# A nanobody on peptide deformylase, residue by residue

A phenylalanine on a helix is the landmark of this site: a broad aromatic surface with charged residues not far away. It belongs to bacterial peptide deformylase, the target, an enzyme that removes the formyl group from newly made proteins. The binder is a nanobody, which reaches the target through its three variable loops, CDR1, CDR2 and CDR3. Every structure and every binding effect described here is a computer prediction, not a laboratory measurement.

Target sequence: MPKNHICLYPDEVLKIRAGEIGNIDLEIIDLAEDMKNIMYTAPGVGLAAPQVGFSRRLILVDPTANKEPGNLTTLINPVIIEQEGSDTDSEMCLSVPEVSVDVPRAERIVVQGVTLEGKEIRIEAEGFLARIFQHEIDHLDGKVILDYASHLKRSIYLKKRKKGKL

Starting nanobody sequence: QVQLQESGGGSVQAGGSLKLSCAASGRISKGFSMGWFRQAPGQDREFVATIFWFGSTEYADSVKGRFTISRDNAKNTGYLQMNSLKPEDTAVYYCAANAFFPSTEEAYYLYWGQGTQVTVSS

A model of the two together, with the target as the first chain:
């Protein structure tokens, strides 16, 4: 089955904690490649595997949306091990179309994870890059940007979805 | 959140130059990209140029080589230098900002100025 569709809120896969990846097999490598193509075609600066229907702890981040080659990061089982500061800014999400939400994030983080080659790495990120990583890691924990919105804003959004106005 | 104010529009003869400015105020995202769109009477609004938050630029084919976009992050101000102006460049020029997706598509620009008129006479 083609994997070219982005799951939309309130799809169940977006609400559950994604499973850790124990082995980097061909299925995971193919998933990462499919996710890269989907993210760059959307376009987006980040994507998490739940957004393409796979409840796995895998994220892609490229703050340039491939406008500058060499900026793609693929991380398996990412964990934020340090964070500092707080900044609130607008976010949008491919899985929550036609809304922006003000979301507080740490200004600086250190994220640890595993590459597709099986190497454990640590990435220091700040500013917009830090925001992207935190956004994608939220997806792995079943959180979307609407979770940061008021109950009223979320209710209005769900009404619009039901009426097909989204 | 973010408010954008254009300036520098006006009338000029064909072949002339104008420099538009776009001052941004309010909460400025570090992923903030600034762009210019334009709309002539009776036409759809069209993309002109953008400068992404990471410094790269894109231009519509119709203005490539004649227009230069830039920004001064210290002043939170974007600029559009328009050289070799043609009557076909006559339009209302809108400054716009994109806070998350680096794109030239109008739909990704969340914040808009009110527009400034540019008139190029032959």
């Amino acid at each position: 089955m083609p994997k070219n569709h982005i799951c939309l809120y309130p799809d169940e896969v977006l609400k559950i904690r994604a499973g850790e990846i124990g082995n980097i097999d061909l299925e995971i490598i193919d998933l990462a490649e499919d996710m890269k193509n989907i993210m760059y075609t959307a376009p987006g600066v980040g994507l998490a595997a739940p957004q393409v229907g796979f409840s796995r702890r895998l994220i892609l981040v490229d703050p340039t949306a491939n406008k500058e080659p060499g900026n793609l990061t693929t991380l398996i089982n990412p964990v934020i091990i340090e964070q500092e500061g707080s900044d609130t800014d607008s976010e949008m999400c491919l899985s929550v179309p036609e809304v922006s939400v003000d979301v507080p994030r740490a200004e600086r983080i250190v994220v640890q994870g595993v590459t597709l080659e099986g190497k454990e790495i640590r990435i220091e990120a700040e500013g917009f890059l830090a925001r992207i990583f935190q956004h994608e890691i939220d997806h792995l924990d079943g959180k979307v940007i609407l979770d940061y919105a008021s109950h009223l804003k979320r209710s209005i959004y769900l009404k619009k979805r039901k009426k097909g106005k989204l | 959140q973010v408010q954008l104010q254009e300036s520098g529009g006006g009338s000029v003869q064909a072949g002339g130059s104008l420099k538009l400015s776009c001052a941004a105020s309010g909460r400025i995202s570090k992923g903030f990209s600034m762009g210019w769109f334009r709309q002539a009477p009776g036409q759809d609004r069209e993309f002109v140029a953008t400068i992404f938050w990471f410094g790269s630029t894109e231009y519509a084919d119709s203005v490539k080589g004649r227009f230069t976009i830039s920004r001064d992050n210290a002043k939170n101000t974007g600029y559009l230098q328009m050289n070799s102006l043609k009557p076909e460049d006559t339009a209302v020029y809108y400054c716009a900002a994109n806070a998350f997706f680096p794109s030239t598509e109008e739909a990704y620009y969340l914040y808009w100025g009110q527009g400034t008129q540019v008139t190029v006479s032959s």

Residues are numbered sequentially along each chain, not by an antibody scheme. The landmark phenylalanine is the target's F128. Near it lie a loop with P63, T64, A65, K67 and E68, another with P43, G44 and V45, and a stretch running from D87 to L94. In the starting model, the binder's CDR2 covers P63, K67 and F128, its CDR3 covers V45 and M92, and R27 in CDR1 pairs with the target's D102. Each variant below is compared with the best design so far.

## The P63 and F128 surface

What does the substitution W53M do in CDR2?

Result: W53M is computed to be unfavorable, so W53 stays. W53 lies against the target's P63 and F128. With M53, the model settles on no reliable placement, so no new contacts can be read. Methionine is nonpolar too, but it lacks the aromatic surface of tryptophan, which may be what this patch rewards.

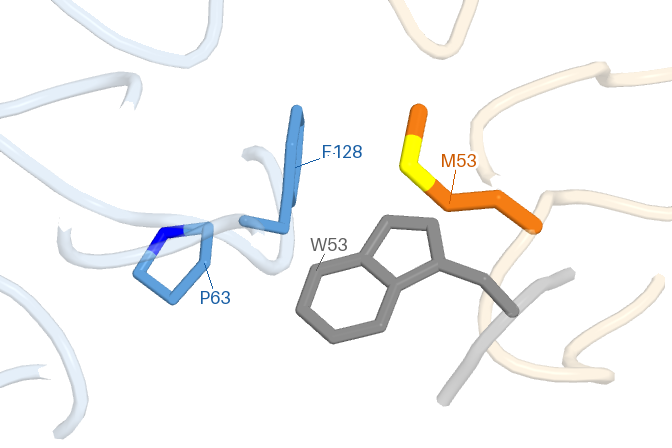
Close-up of W53M, with the old side chain in gray, the new one in orange and the target's P63 and F128 in blue. These views use one predicted model apiece and draw its polar contacts as dashes; the description keeps to bonds found in a majority of the models.

What do P102L + Y108H do together in CDR3?

Result: the pair is superior by the score and becomes the best design so far. P102 touches the target's V45 and A65; L102 keeps both and adds T64. Y108 gives up its hydrogen bond to the backbone of A42, and H108 makes only slight contact with A42, P43 and M92. W53 gains a hydrogen bond to the backbone of P63, yet R27, S29 and S56 lose their polar links to D102, D89 and E68. The contacts do not clearly account for the gain, and the two substitutions are not separated.

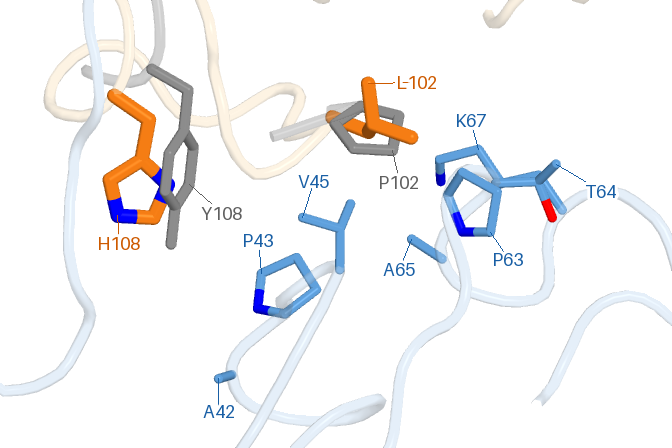
Close-up of P102L and Y108H, with the target's A42, P43, V45, P63, T64, A65 and K67.

What does W53D do at the CDR2 tryptophan?

Result: W53D is inferior by a wide margin, and W53 is kept. The tryptophan now has a hydrogen bond to the backbone of P63 as well as its contact with P63 and F128. The model cannot place the D53 variant with confidence. A small, negatively charged side chain is probably a poor replacement for a large aromatic one here.

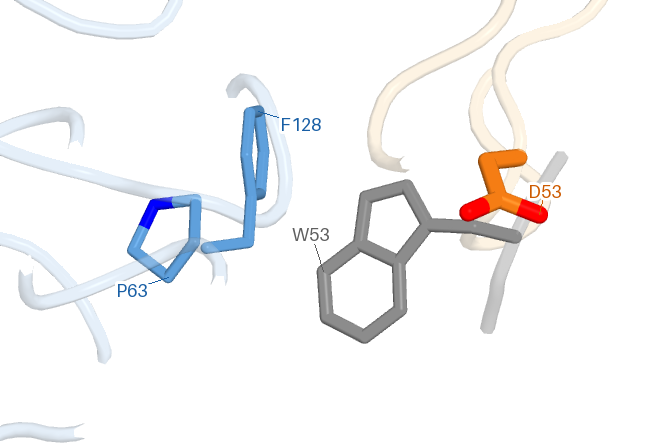
Close-up of W53D, with the target's P63 and F128.

## The A42, P43 and L94 edge

What does H108L do in CDR3?

Result: H108L is neutral by the score, so H108 remains. H108 grazes the target's A42, P43 and M92, while L108 grazes only A42 and M92. With so little contact on either side, the side chain's polarity seems to matter little here.

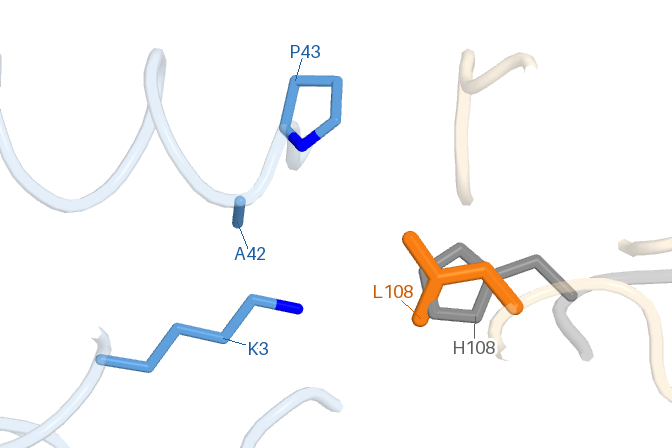
Close-up of H108L, with the target's K3, A42 and P43.

What does F101R do in CDR3?

Result: F101R is computed to be favorable and is carried forward. F101 lies against the target's M92, C93 and L94. R101 keeps the L94 contact and adds hydrogen bonds to the backbone of A42 and P43. A long side chain that is both polar and charged can make such bonds where phenylalanine cannot, a likely reason for the gain.

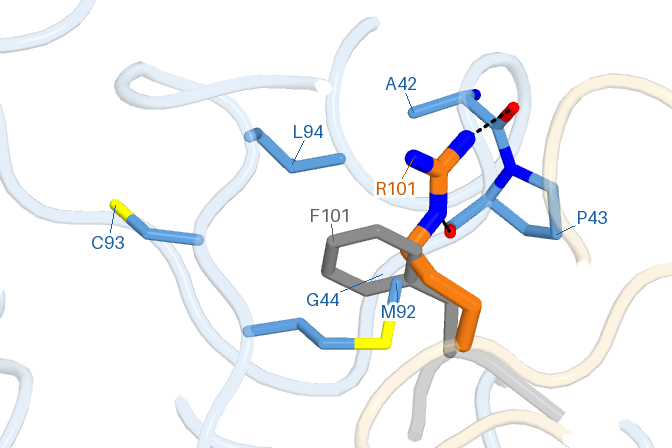
Close-up of F101R, with the target's A42, P43, G44, M92, C93 and L94.

What do H108I + Y111S do together in CDR3?

Result: the pair is computed to be strongly unfavorable, and both original residues stay. H108 has only light contact with the target, while Y111 has a hydrogen bond to S100. The variant yields no dependable pose, so the fate of that bond is unknown. Nothing in the contacts shows which substitution does the harm.

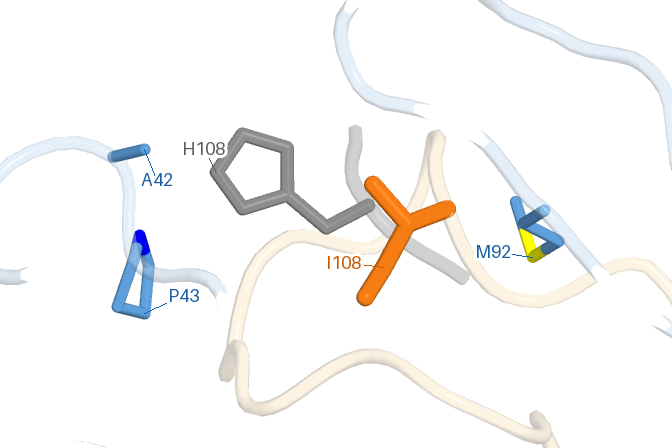
Close-up of H108I, with the target's A42, P43 and M92.

## The V45, S90 and M92 center

What does F100G do in CDR3?

Result: F100G is far inferior by the score, and F100 is retained. F100 touches the target's V45, E91, M92, F128, R131, I132 and H135, more residues than any neighbor described so far. Glycine has no side chain to replace that surface, and the model finds no trustworthy arrangement for the variant. In this version of the design, the lost aromatic contact is a plausible cause.

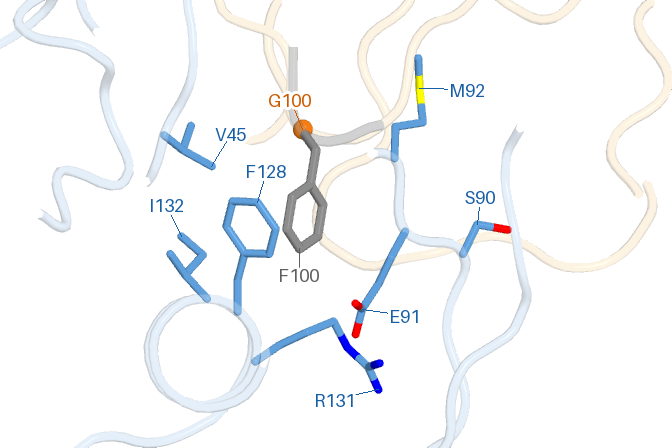
Close-up of F100G laid onto the earlier design's pose, with the target's V45, S90, E91, M92, F128, R131 and I132.

What does A99I do, one position earlier in CDR3?

Result: A99I is superior by the score and joins the best design so far. A99 reaches only the target's S90, whereas I99 touches S90, E91 and M92. F100 loses its contact with I132 in exchange. The larger nonpolar side chain probably helps by covering more of M92.

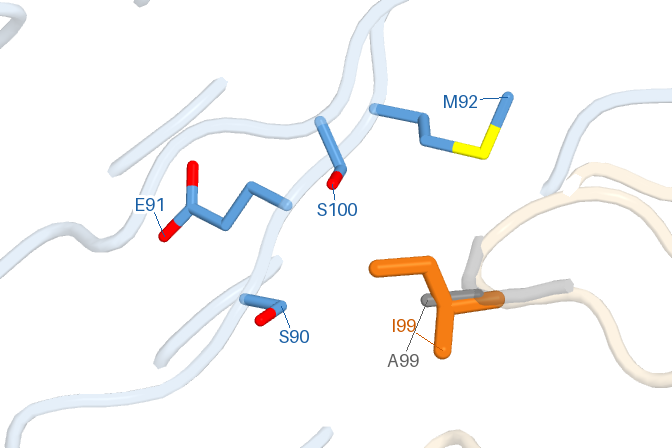
Close-up of A99I, with the target's S90, E91, M92 and S100.

What do S29A in CDR1 and I99D in CDR3 do together?

Result: S29A + I99D is computed to be highly unfavorable, and neither is kept. S29 has a hydrogen bond to the target's D89, which alanine's side chain cannot make. I99 lies against S90, E91 and M92, where D99 would bring a negative charge close to E91. Either change could hurt, but the model offers no confident pose and the pair leaves their shares unresolved.

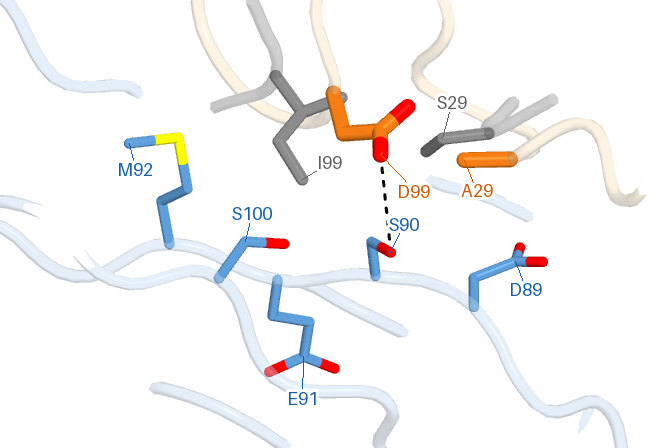
Close-up of I99D and S29A, with the target's D89, S90, E91, M92 and S100.

## From D89 to L94 and S100

What do G31W in CDR1 and R101W in CDR3 do together?

Result: G31W + R101W is inferior by the score, so G31 and R101 stay. G31 merely brushes F128, while W31 spreads over D89, G127, F128 and R131. W101 touches M92, C93 and L94 but lacks R101's hydrogen bonds to the backbone of A42 and P43. Meanwhile W53 loses both its bond to and its contact with P63. The new aromatic contacts apparently do not repay these losses, though the blame cannot be divided.

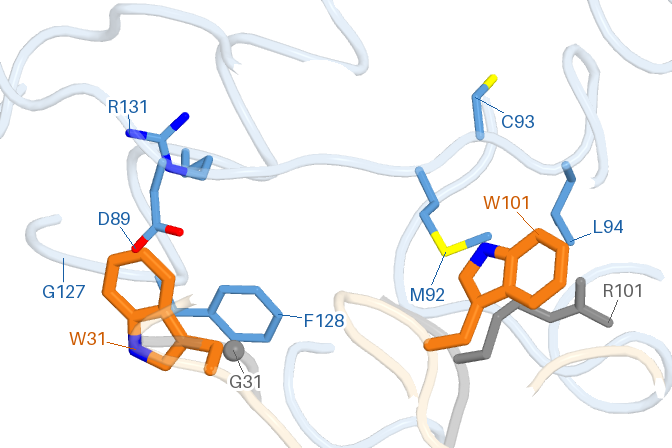
Close-up of R101W and G31W, with the target's D89, M92, C93, L94, G127, F128 and R131.

What does Y111T do in CDR3?

Result: Y111T is neutral by the score, and Y111 is kept. Y111 has a hydrogen bond to the target's S100; T111 has no lasting contact with the target. F100 gains a backbone-to-backbone hydrogen bond with V45, which may offset the loss. The S100 bond therefore looks dispensable in this setting.

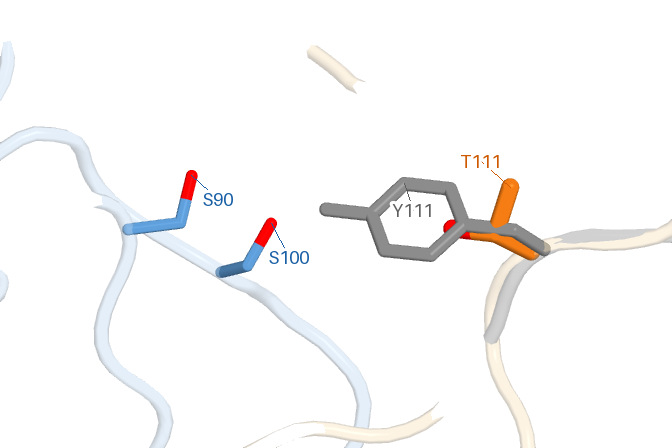
Close-up of Y111T, with the target's S90 and S100.

## The V45 and K67 neighborhood

What does F100Y do in CDR3?

Result: F100Y is computed to be very unfavorable, so F100 stays. F100 lies among V45, E91, M92, F128, R131 and H135. Tyrosine keeps the aromatic ring and adds a hydroxyl group, which may sit badly against the nonpolar part of this surface. The model gives no firm pose, so the contacts cannot confirm that.

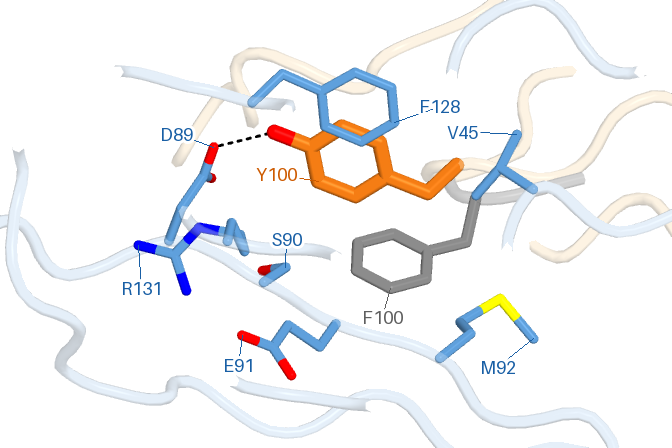
Close-up of F100Y, with the target's V45, D89, S90, E91, M92, F128 and R131.

What do F52Y in CDR2 and L102P in CDR3 do together?

Result: F52Y + L102P is computed to be favorable and becomes the best design so far. Y52 keeps the contact with the target's K67. P102, a return to the starting residue, holds V45, A65 and K67 but gives up T64 and a backbone hydrogen bond to K67. Elsewhere, R27 touches D89, S29 bonds to the backbone of S90 and S56 bonds to E68, while L110 loses M92. The regained polar contacts may help, but neither substitution can be credited alone.

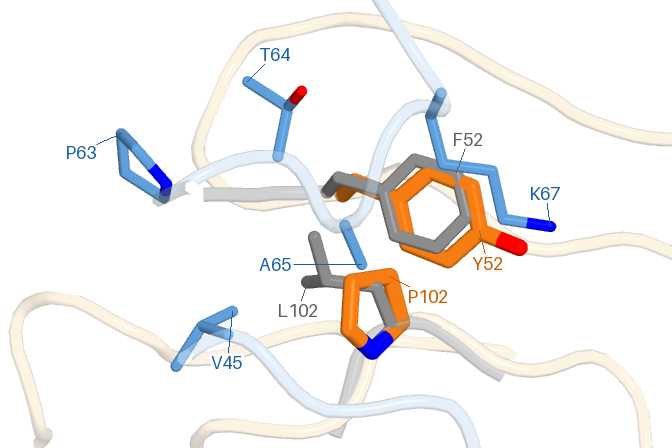
Close-up of L102P and F52Y, with the target's V45, P63, T64, A65 and K67.

What does F100G do in this updated design?

Result: F100G is now neutral by the score, and F100 remains for the moment. The broad contact of F100 shrinks to a light touch on G44, V45 and F128. L110 gains contact with M92 and V99, although I99 loses E91. The L110 contacts may compensate for the missing ring, so the cost of glycine appears to depend on the rest of the design.

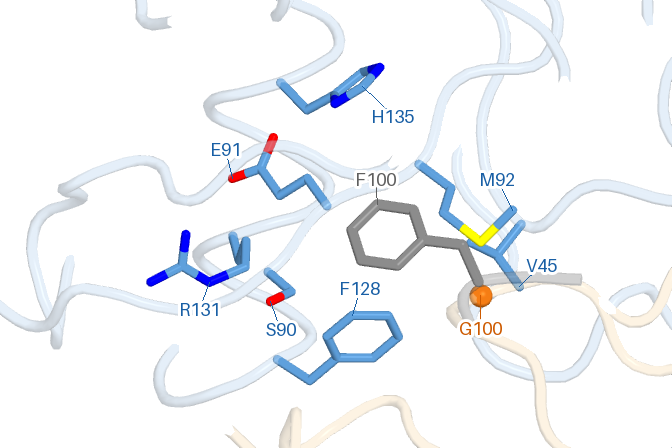
Close-up of F100G, with the target's V45, S90, E91, M92, F128, R131 and H135.

What do F100G + L110F do together in CDR3?

Result: the pair is superior by the score and is carried forward. G100 has a backbone-to-backbone hydrogen bond with V45. L110 touches only E98, while F110 reaches M92, E98 and V99, and H108 now touches P43. Since F100G alone is neutral in this same design, the gain points to L110F alongside G100, probably through its larger aromatic surface.

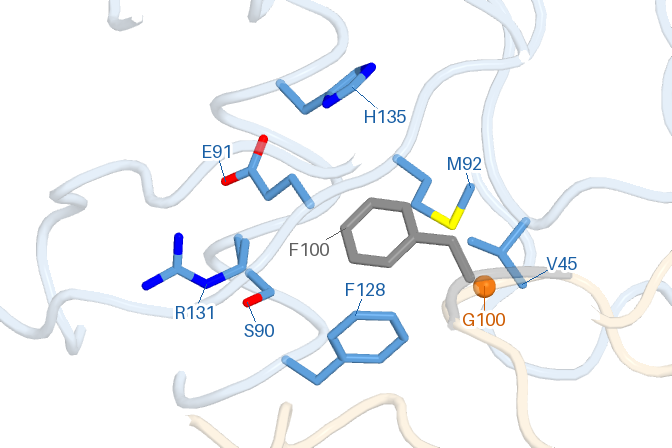
Close-up of F100G, with the target's V45, S90, E91, M92, F128, R131 and H135.

What do S103V + Y111S do together in CDR3?

Result: S103V + Y111S is computed to be strongly unfavorable, and both original residues stay. S103 touches the target's P43, and Y111 has its hydrogen bond to S100. No pose of the variant is reliable enough to show what replaces them. The contacts leave the cause open, as neither substitution is tested alone.

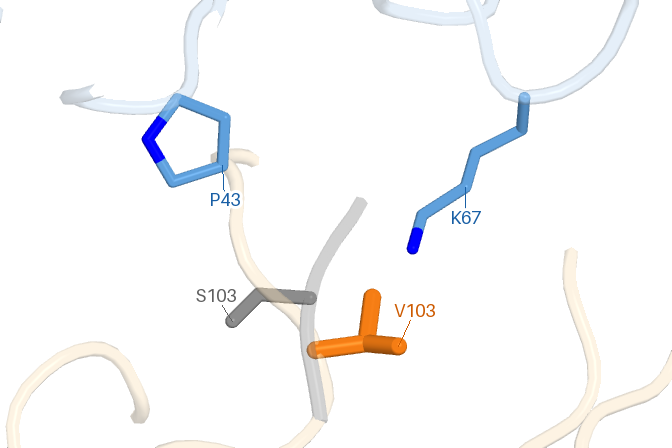
Close-up of S103V laid onto the earlier design's pose, with the target's P43 and K67.

## The whole interface

The overall best is the design carrying G100 and F110. Relative to the start, it combines F52Y, A99I, F100G, F101R, Y108H and L110F, with P102 restored. It is far superior to the start by the score, and its predicted interface is confident.

Final nanobody sequence: QVQLQESGGGSVQAGGSLKLSCAASGRISKGFSMGWFRQAPGQDREFVATIYWFGSTEYADSVKGRFTISRDNAKNTGYLQMNSLKPEDTAVYYCAANIGRPSTEEAHYFYWGQGTQVTVSS

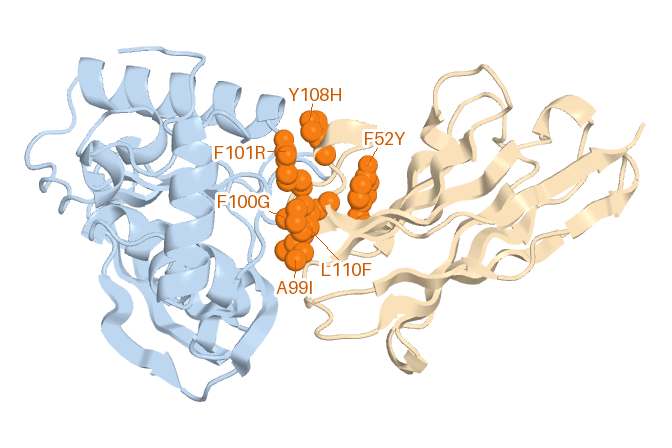
The whole final complex, with the target in pale blue, the binder in pale orange and the side chains that differ from the start as orange spheres.

## What this target wants from a binder

The predictions favor a large aromatic side chain at binder position 53, against the target's P63 and F128; both methionine and aspartate fare worse. At 99 they favor a nonpolar side chain larger than alanine, facing S90 and M92. A negative charge there is best avoided, though aspartate is tested only alongside S29A.

At 101, arginine is preferred to phenylalanine, with hydrogen bonds to the backbone of A42 and P43. Tryptophan appears there only in an unfavorable pair. Positions 100 and 110 are best considered together: phenylalanine at 110 suits M92, E98 and V99 when glycine is at 100. Glycine at 100 fails in an earlier design, and tyrosine there is strongly disfavored while leucine occupies 110.

Other positions call for caution. Leucine and proline at 102 each arrive in a favorable pair, so neither is a proven preference. Position 108 tolerates histidine or leucine, and 111 tolerates threonine. Serine at 111 occurs in two strongly unfavorable pairs, a warning rather than proof.

Charge matching also runs through the final model: R27 pairs with D102, K30 with D87 and E58 with K67. These binder residues are never varied, so keeping them is a sensible default, not a tested rule.